# Minibinder design against a DUF3859 domain-containing protein

The site on this DUF3859 domain-containing protein posed a mixed chemical problem. Its strands and loops presented aromatic and aliphatic side chains beside polar groups, so a binder had to cover nonpolar surface without leaving buried donors and acceptors unpaired.

Target sequence: MGLRAAMALVLCGSAAQAQSAPDIAAPLFYLTHGINCVPKAGKVVTGQDTVDGEIIQYESKGLPILIQTTRVPAKVGISMMTAFGVHPDTPPGVLTATVTHPPMGAQNTTHQTWQIDIKGGDQKAMGYLLEDTFEEVTGPWVFTLHLEGAAVMRSVFSLVPPDDAPEVMDRCFPDVVPGS

Starting minibinder, 94 residues: EALPEDEREEKLLEQFLGELSPEDKREFYDVLMSNLSQAEKARRIFAIMRRAGIDPASSEEDKAMAKAVIARYLPFLLDKIDFDKPLGEIELAD

All structures and outcomes were computed rather than measured, with each effect judged by comparing predicted interfaces.

In the starting model, binder Leu32, Met33 and Tyr73 gathered around target Phe29, and Met33 also reached target Ala26 and His87. Binder Tyr29 lay against target His87 and Pro88, while binder Gln38, Arg72 and Phe76 met target Tyr30, Gln123 and Gln68, respectively. Each candidate was made from, and compared with, the reference: the best design so far, initially this one.

1. Status of L32M/R72F/F76E: predicted affinity fell sharply versus the reference. Binder Leu32, Arg72 and Phe76 had rested on target Phe29, Gln123 and Gln68, and the candidate could not be placed reliably. Reshaping one nonpolar contact while changing charge at the others may have disrupted the fit, but no edit could be singled out.

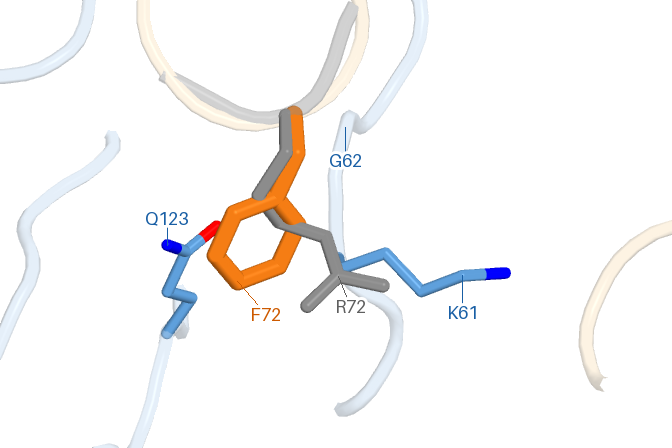
R72F overlaid on the reference pose, with the old side chain gray, the new one orange, and target Lys61, Gly62 and Gln123 blue. Throughout, dashed lines are the polar contacts of just the one model drawn; the description keeps to bonds found in a majority of the models.

2. With E9V/L32I/F76I, the binder was expected to bind far less tightly, and its pose was uncertain. Binder Glu9 had no steady partner, so the substitutions facing target Phe29 and Gln68 were likelier causes. Both remained hydrophobic, suggesting that shape mattered as well: isoleucine branches closer to the backbone than either residue it replaced.

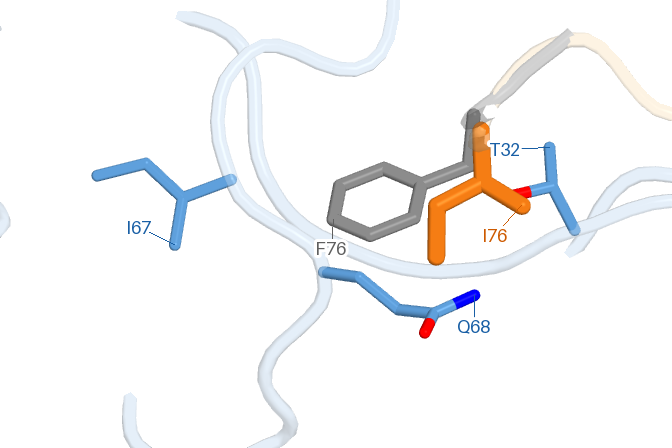
F76I overlaid on the reference pose, near target Thr32, Ile67 and Gln68.

3. E9Q/L32W/F76H was expected to weaken binding greatly. No dependable pose emerged. Tryptophan may have been too bulky where binder Leu32 had met target Phe29, although the more polar histidine facing target Gln68 could also have contributed.

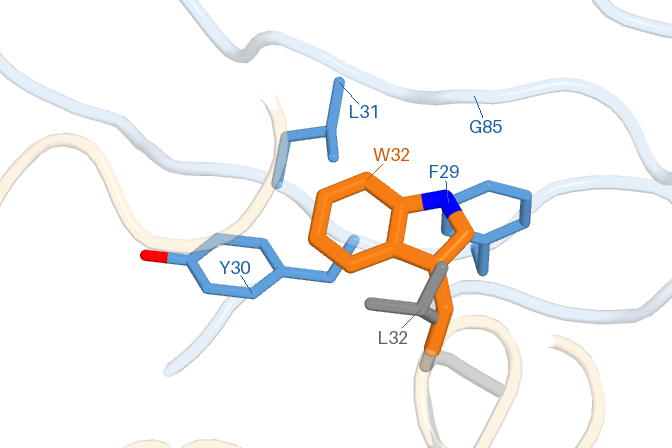
L32W overlaid on the reference pose, beside target Phe29, Tyr30 and Leu31.

4. Status of D6S/E9F/Y73E: modelled affinity dropped far below the reference, with no clear binding geometry. Binder Asp6 had only grazed target Lys61 and Glu9 had no lasting contact, whereas Tyr73 had leaned on target Phe29. Trading that aromatic partner for a carboxylate was a plausible cause.

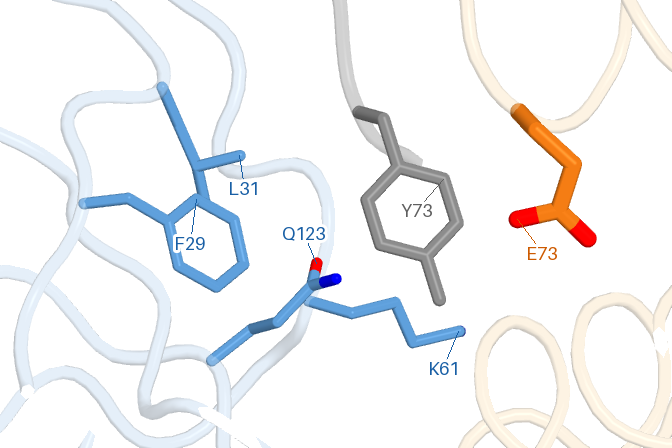
Y73E overlaid on the reference pose, near target Phe29, Leu31 and Gln123.

5. With M33S/Q38I/R72K, the binder was expected to bind less tightly, so the starting design remained the reference. Serine was probably too short to reproduce the reach of binder Met33 across target Ala26, Phe29 and His87. However, the partners of target Tyr30 and Gln123 changed too, and the pose was too doubtful to separate these effects.

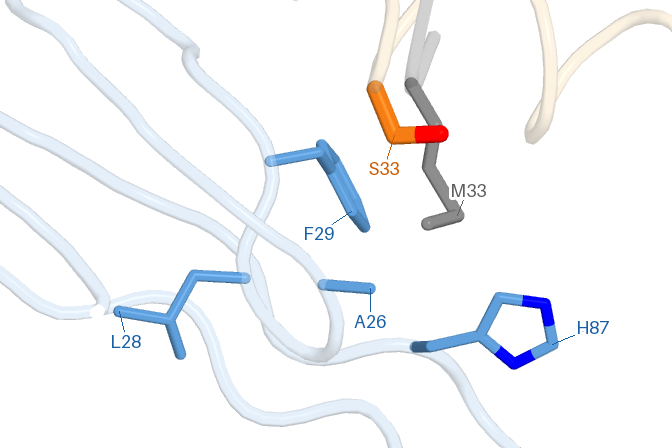
M33S with target Ala26, Leu28, Phe29 and His87.

6. M33N/P56S was expected to improve binding, and this candidate became the reference. Binder Asn33 gave up methionine's contact with target Phe29 but still touched Ala26, and it hydrogen-bonded to His87 and the Leu28 backbone. An amide both donates and accepts hydrogen bonds, which may have suited this polar edge. The pose also shifted: binder Leu17 reached target Pro88, and target Asp89 gained a salt bridge from binder Lys25 and a hydrogen bond from binder Tyr29. Binder Phe76 left target Gln68. Binder position 56 had no steady contact before or after, making M33N the likelier, though unproven, contributor.

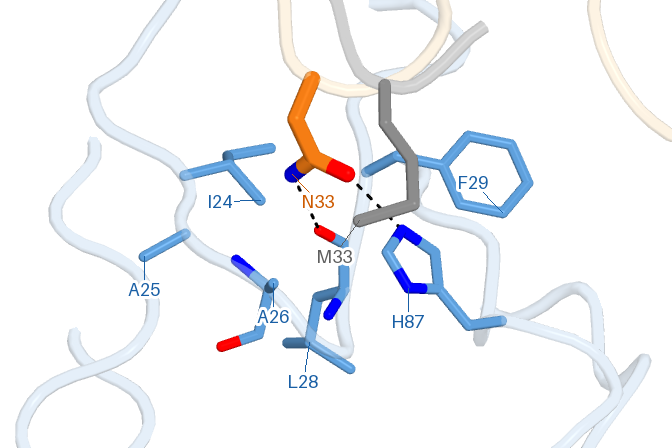
M33N among target Ala26, Leu28, Phe29 and His87.

7. Status of L17Y/N33S/D62L: predicted affinity diminished greatly, and the binder had no trustworthy placement. Serine may have been unable to span the hydrogen bonds that binder Asn33 had made to target Leu28 and His87. Tyrosine also added bulk where binder Leu17 had touched target Pro88, while binder Asp62 had lacked a regular partner.

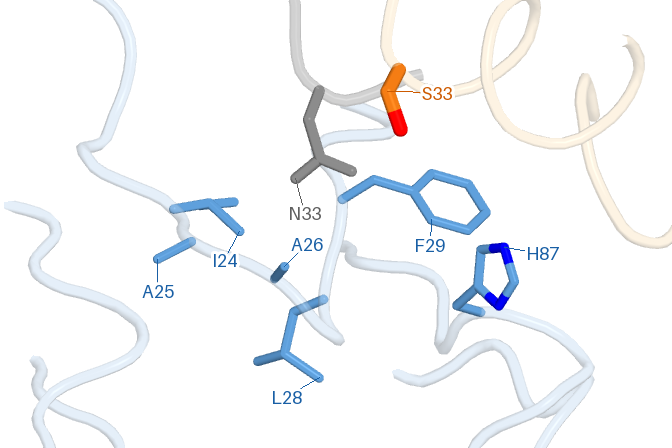
N33S beside target Ala26, Leu28 and His87.

8. With R72K/Y73H/D94E, much looser binding was expected, and the pose was unresolved. Binder Arg72 had lain along target Gln123, bonding to it through its own backbone, and had hydrogen-bonded to the target Gly121 backbone. Lysine kept the charge but lacked arginine's broad donor group, and histidine offered target Phe29 a smaller, more polar ring than binder Tyr73. Either could have mattered; binder Asp94 had made no steady contact.

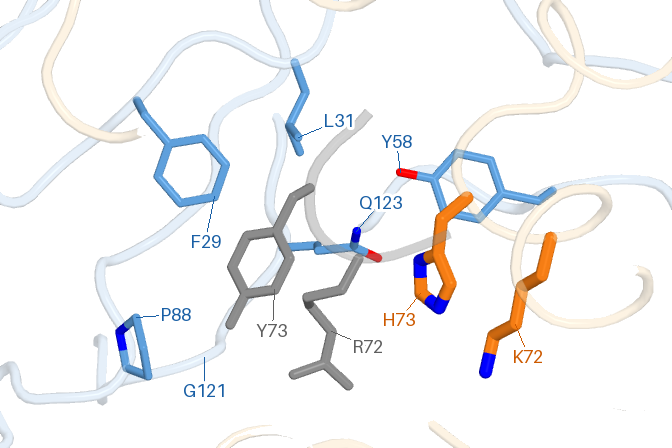
R72K/Y73H overlaid on the reference pose, with target Phe29, Gly121 and Gln123.

9. L17K/Q38I/R72K was expected to weaken binding severely and gave no reliable pose. It put a charge where binder Leu17 had covered target Pro88 and again removed the arginine that reached target Gly121. Binder Gln38 had only brushed target Tyr30 and Leu31, so its replacement seemed a weaker explanation. Candidate 6 remained the reference.

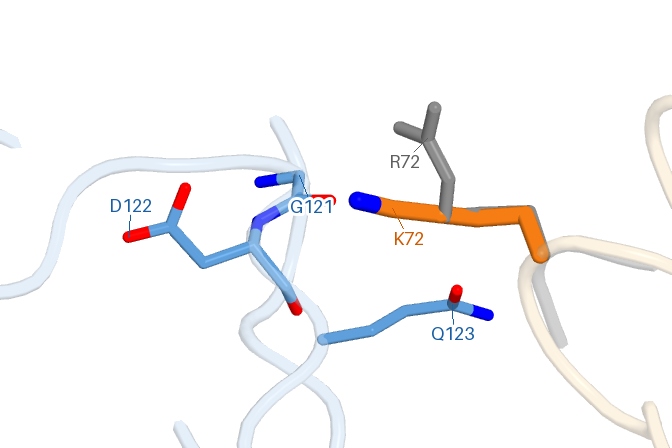
R72K overlaid on the reference pose, near target Gly121, Asp122 and Gln123.

10. Status of Y29F/N33M/F76N: predicted affinity improved, and all three edits were carried forward. Binder Phe76 had touched target Leu63; in a shifted pose, Asn76 hydrogen-bonded to target Tyr30, Thr32 and Gln68. Restored binder Met33 exchanged asparagine's hydrogen bonds for packing across target Ala26, Pro27, Phe29 and His87. Binder Phe29, lacking the hydroxyl, lost the bond to target Asp89 but added target Phe29 to its His87 and Pro88 contacts. Binder Arg72 gained a hydrogen bond to target Gln123, and binder Pro75 met target Thr32. The Leu17 contact and Lys25 salt bridge of the binder disappeared, as did its Ala71 backbone bond to target Gln123. Fuller nonpolar packing beside a well-paired amide may have outweighed those losses.

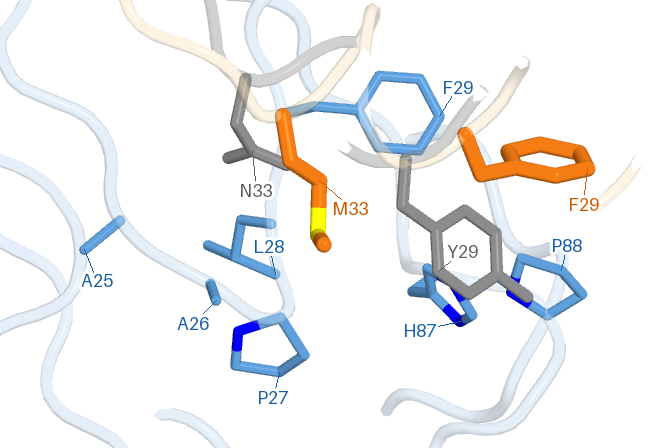
Y29F/N33M with target Ala26, Pro27, Phe29, His87 and Pro88.

11. With L32W/Y73N/P75G, the binder was expected to bind much less tightly and could not be positioned with confidence. Of the binder residues flanking target Phe29, Leu32 grew and Tyr73 lost its ring. Glycine also removed the proline surface that had met target Leu31 and Thr32, and may have loosened the backbone.

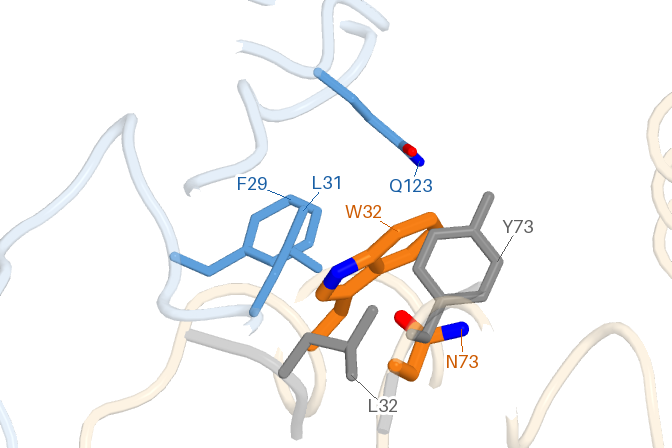
L32W/Y73N overlaid on the reference pose, beside target Phe29, Leu31 and Gln123.

12. F29W/L32W/Q38L was expected to weaken binding sharply. Two tryptophans may have crowded target Phe29, which both original side chains had touched, while leucine removed the amide beside target Tyr30. Without a credible pose, crowding remained an inference.

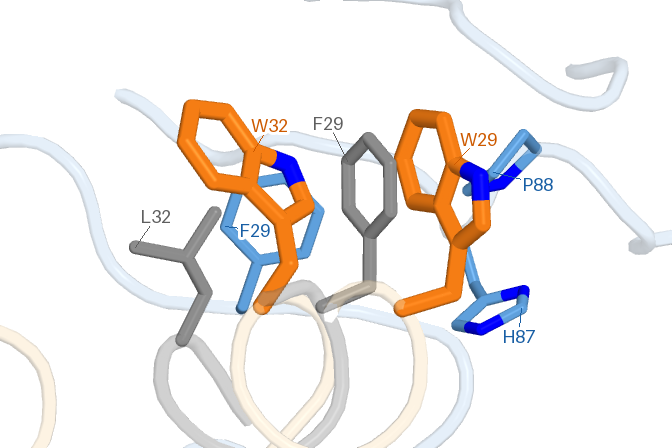
F29W/L32W overlaid on the reference pose, near target Phe29, His87 and Pro88.

13. Status of L32E/M33S/P75V: computed affinity fell far below the reference, and the geometry was uncertain. Charging binder position 32 and shortening position 33 probably stripped nonpolar cover from target Phe29. Valine may also have fitted target Leu31 and Thr32 less well than proline.

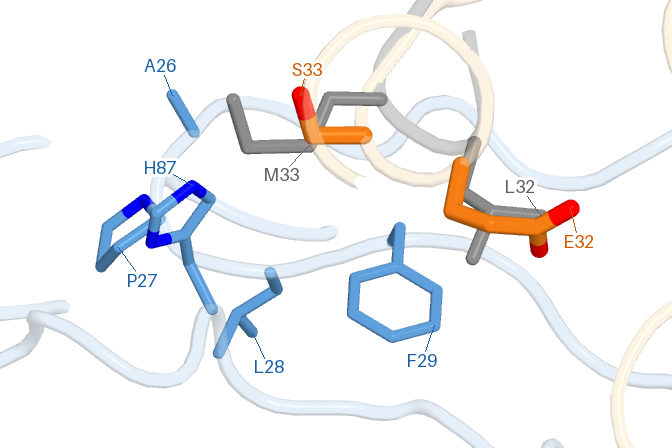
L32E/M33S overlaid on the reference pose, with target Ala26, Pro27, Phe29 and His87.

14. With G18S/F29Y/M49F, the binder was expected to bind about as tightly, and candidate 10 stayed the reference. Binder Tyr29 kept the same contacts with target Phe29, His87 and Pro88, while binder positions 18 and 49 had no steady partners. Either ring therefore seemed acceptable, suggesting that hydroxyl removal had not driven the gain in candidate 10.

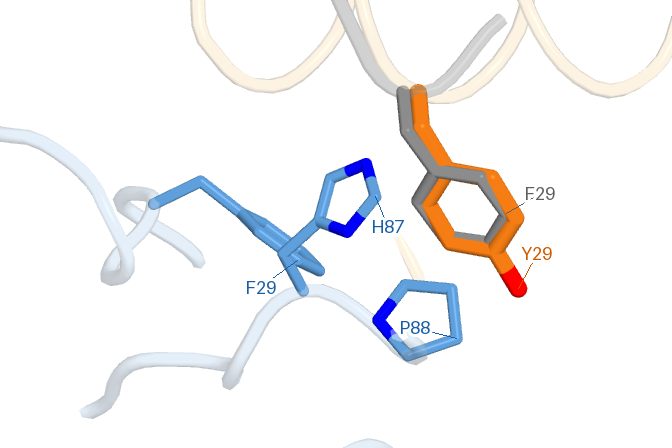
F29Y against target Phe29, His87 and Pro88.

15. K11A/L13V/A93D was expected to improve binding, and the edits were kept. None of these binder positions touched the target consistently before or after, so the contacts did not explain the gain.

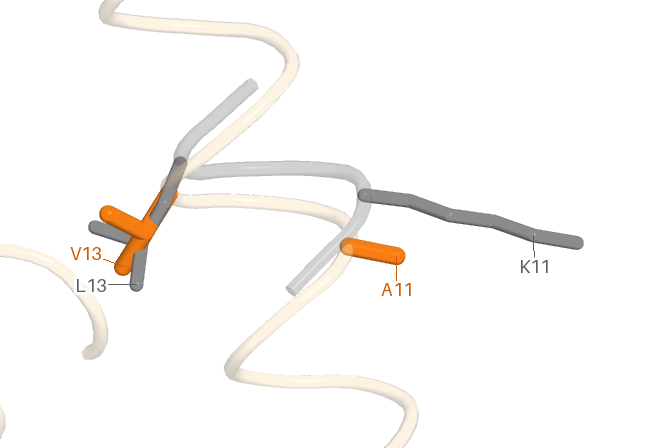
K11A/L13V, with no target residue close enough to be drawn.

Candidate 15 was the best overall, carrying K11A/L13V/Y29F/P56S/F76N/A93D relative to the start. Its interface was modelled with confidence, and its predicted binding was far better than that of the starting design.

Final sequence: EALPEDEREEALVEQFLGELSPEDKREFFDVLMSNLSQAEKARRIFAIMRRAGIDSASSEEDKAMAKAVIARYLPNLLDKIDFDKPLGEIELDD

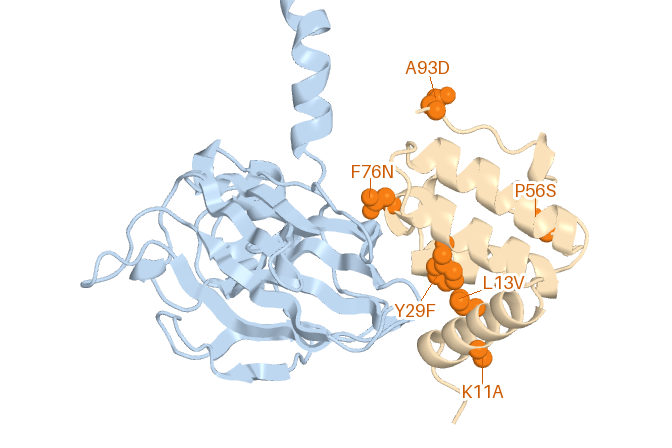
The whole final complex, with the target pale blue, the binder pale orange and side chains that differ from the start as orange spheres.

The predictions favored close nonpolar packing around target Phe29, supplied by binder Leu32, Met33, Tyr73 and phenylalanine or tyrosine at position 29. Asparagine offered a hydrogen-bonding alternative at binder position 33, in a different pose. Beside this core, they favored a small amide at binder position 76 for target Tyr30 and Thr32, with binder Pro75 on target Leu31 and Thr32, binder Gln38 on target Tyr30, and binder Arg72 along target Gln123.

They disfavored candidates that replaced binder Leu32, even conservatively, shortened position 33 to serine, put tryptophan at 29, or gave up Gln38, Arg72, Tyr73 or Pro75. Those edits always came with others, so their individual costs remained uncertain. The most consistent warning was against adding charge, excess bulk or gaps around target Phe29.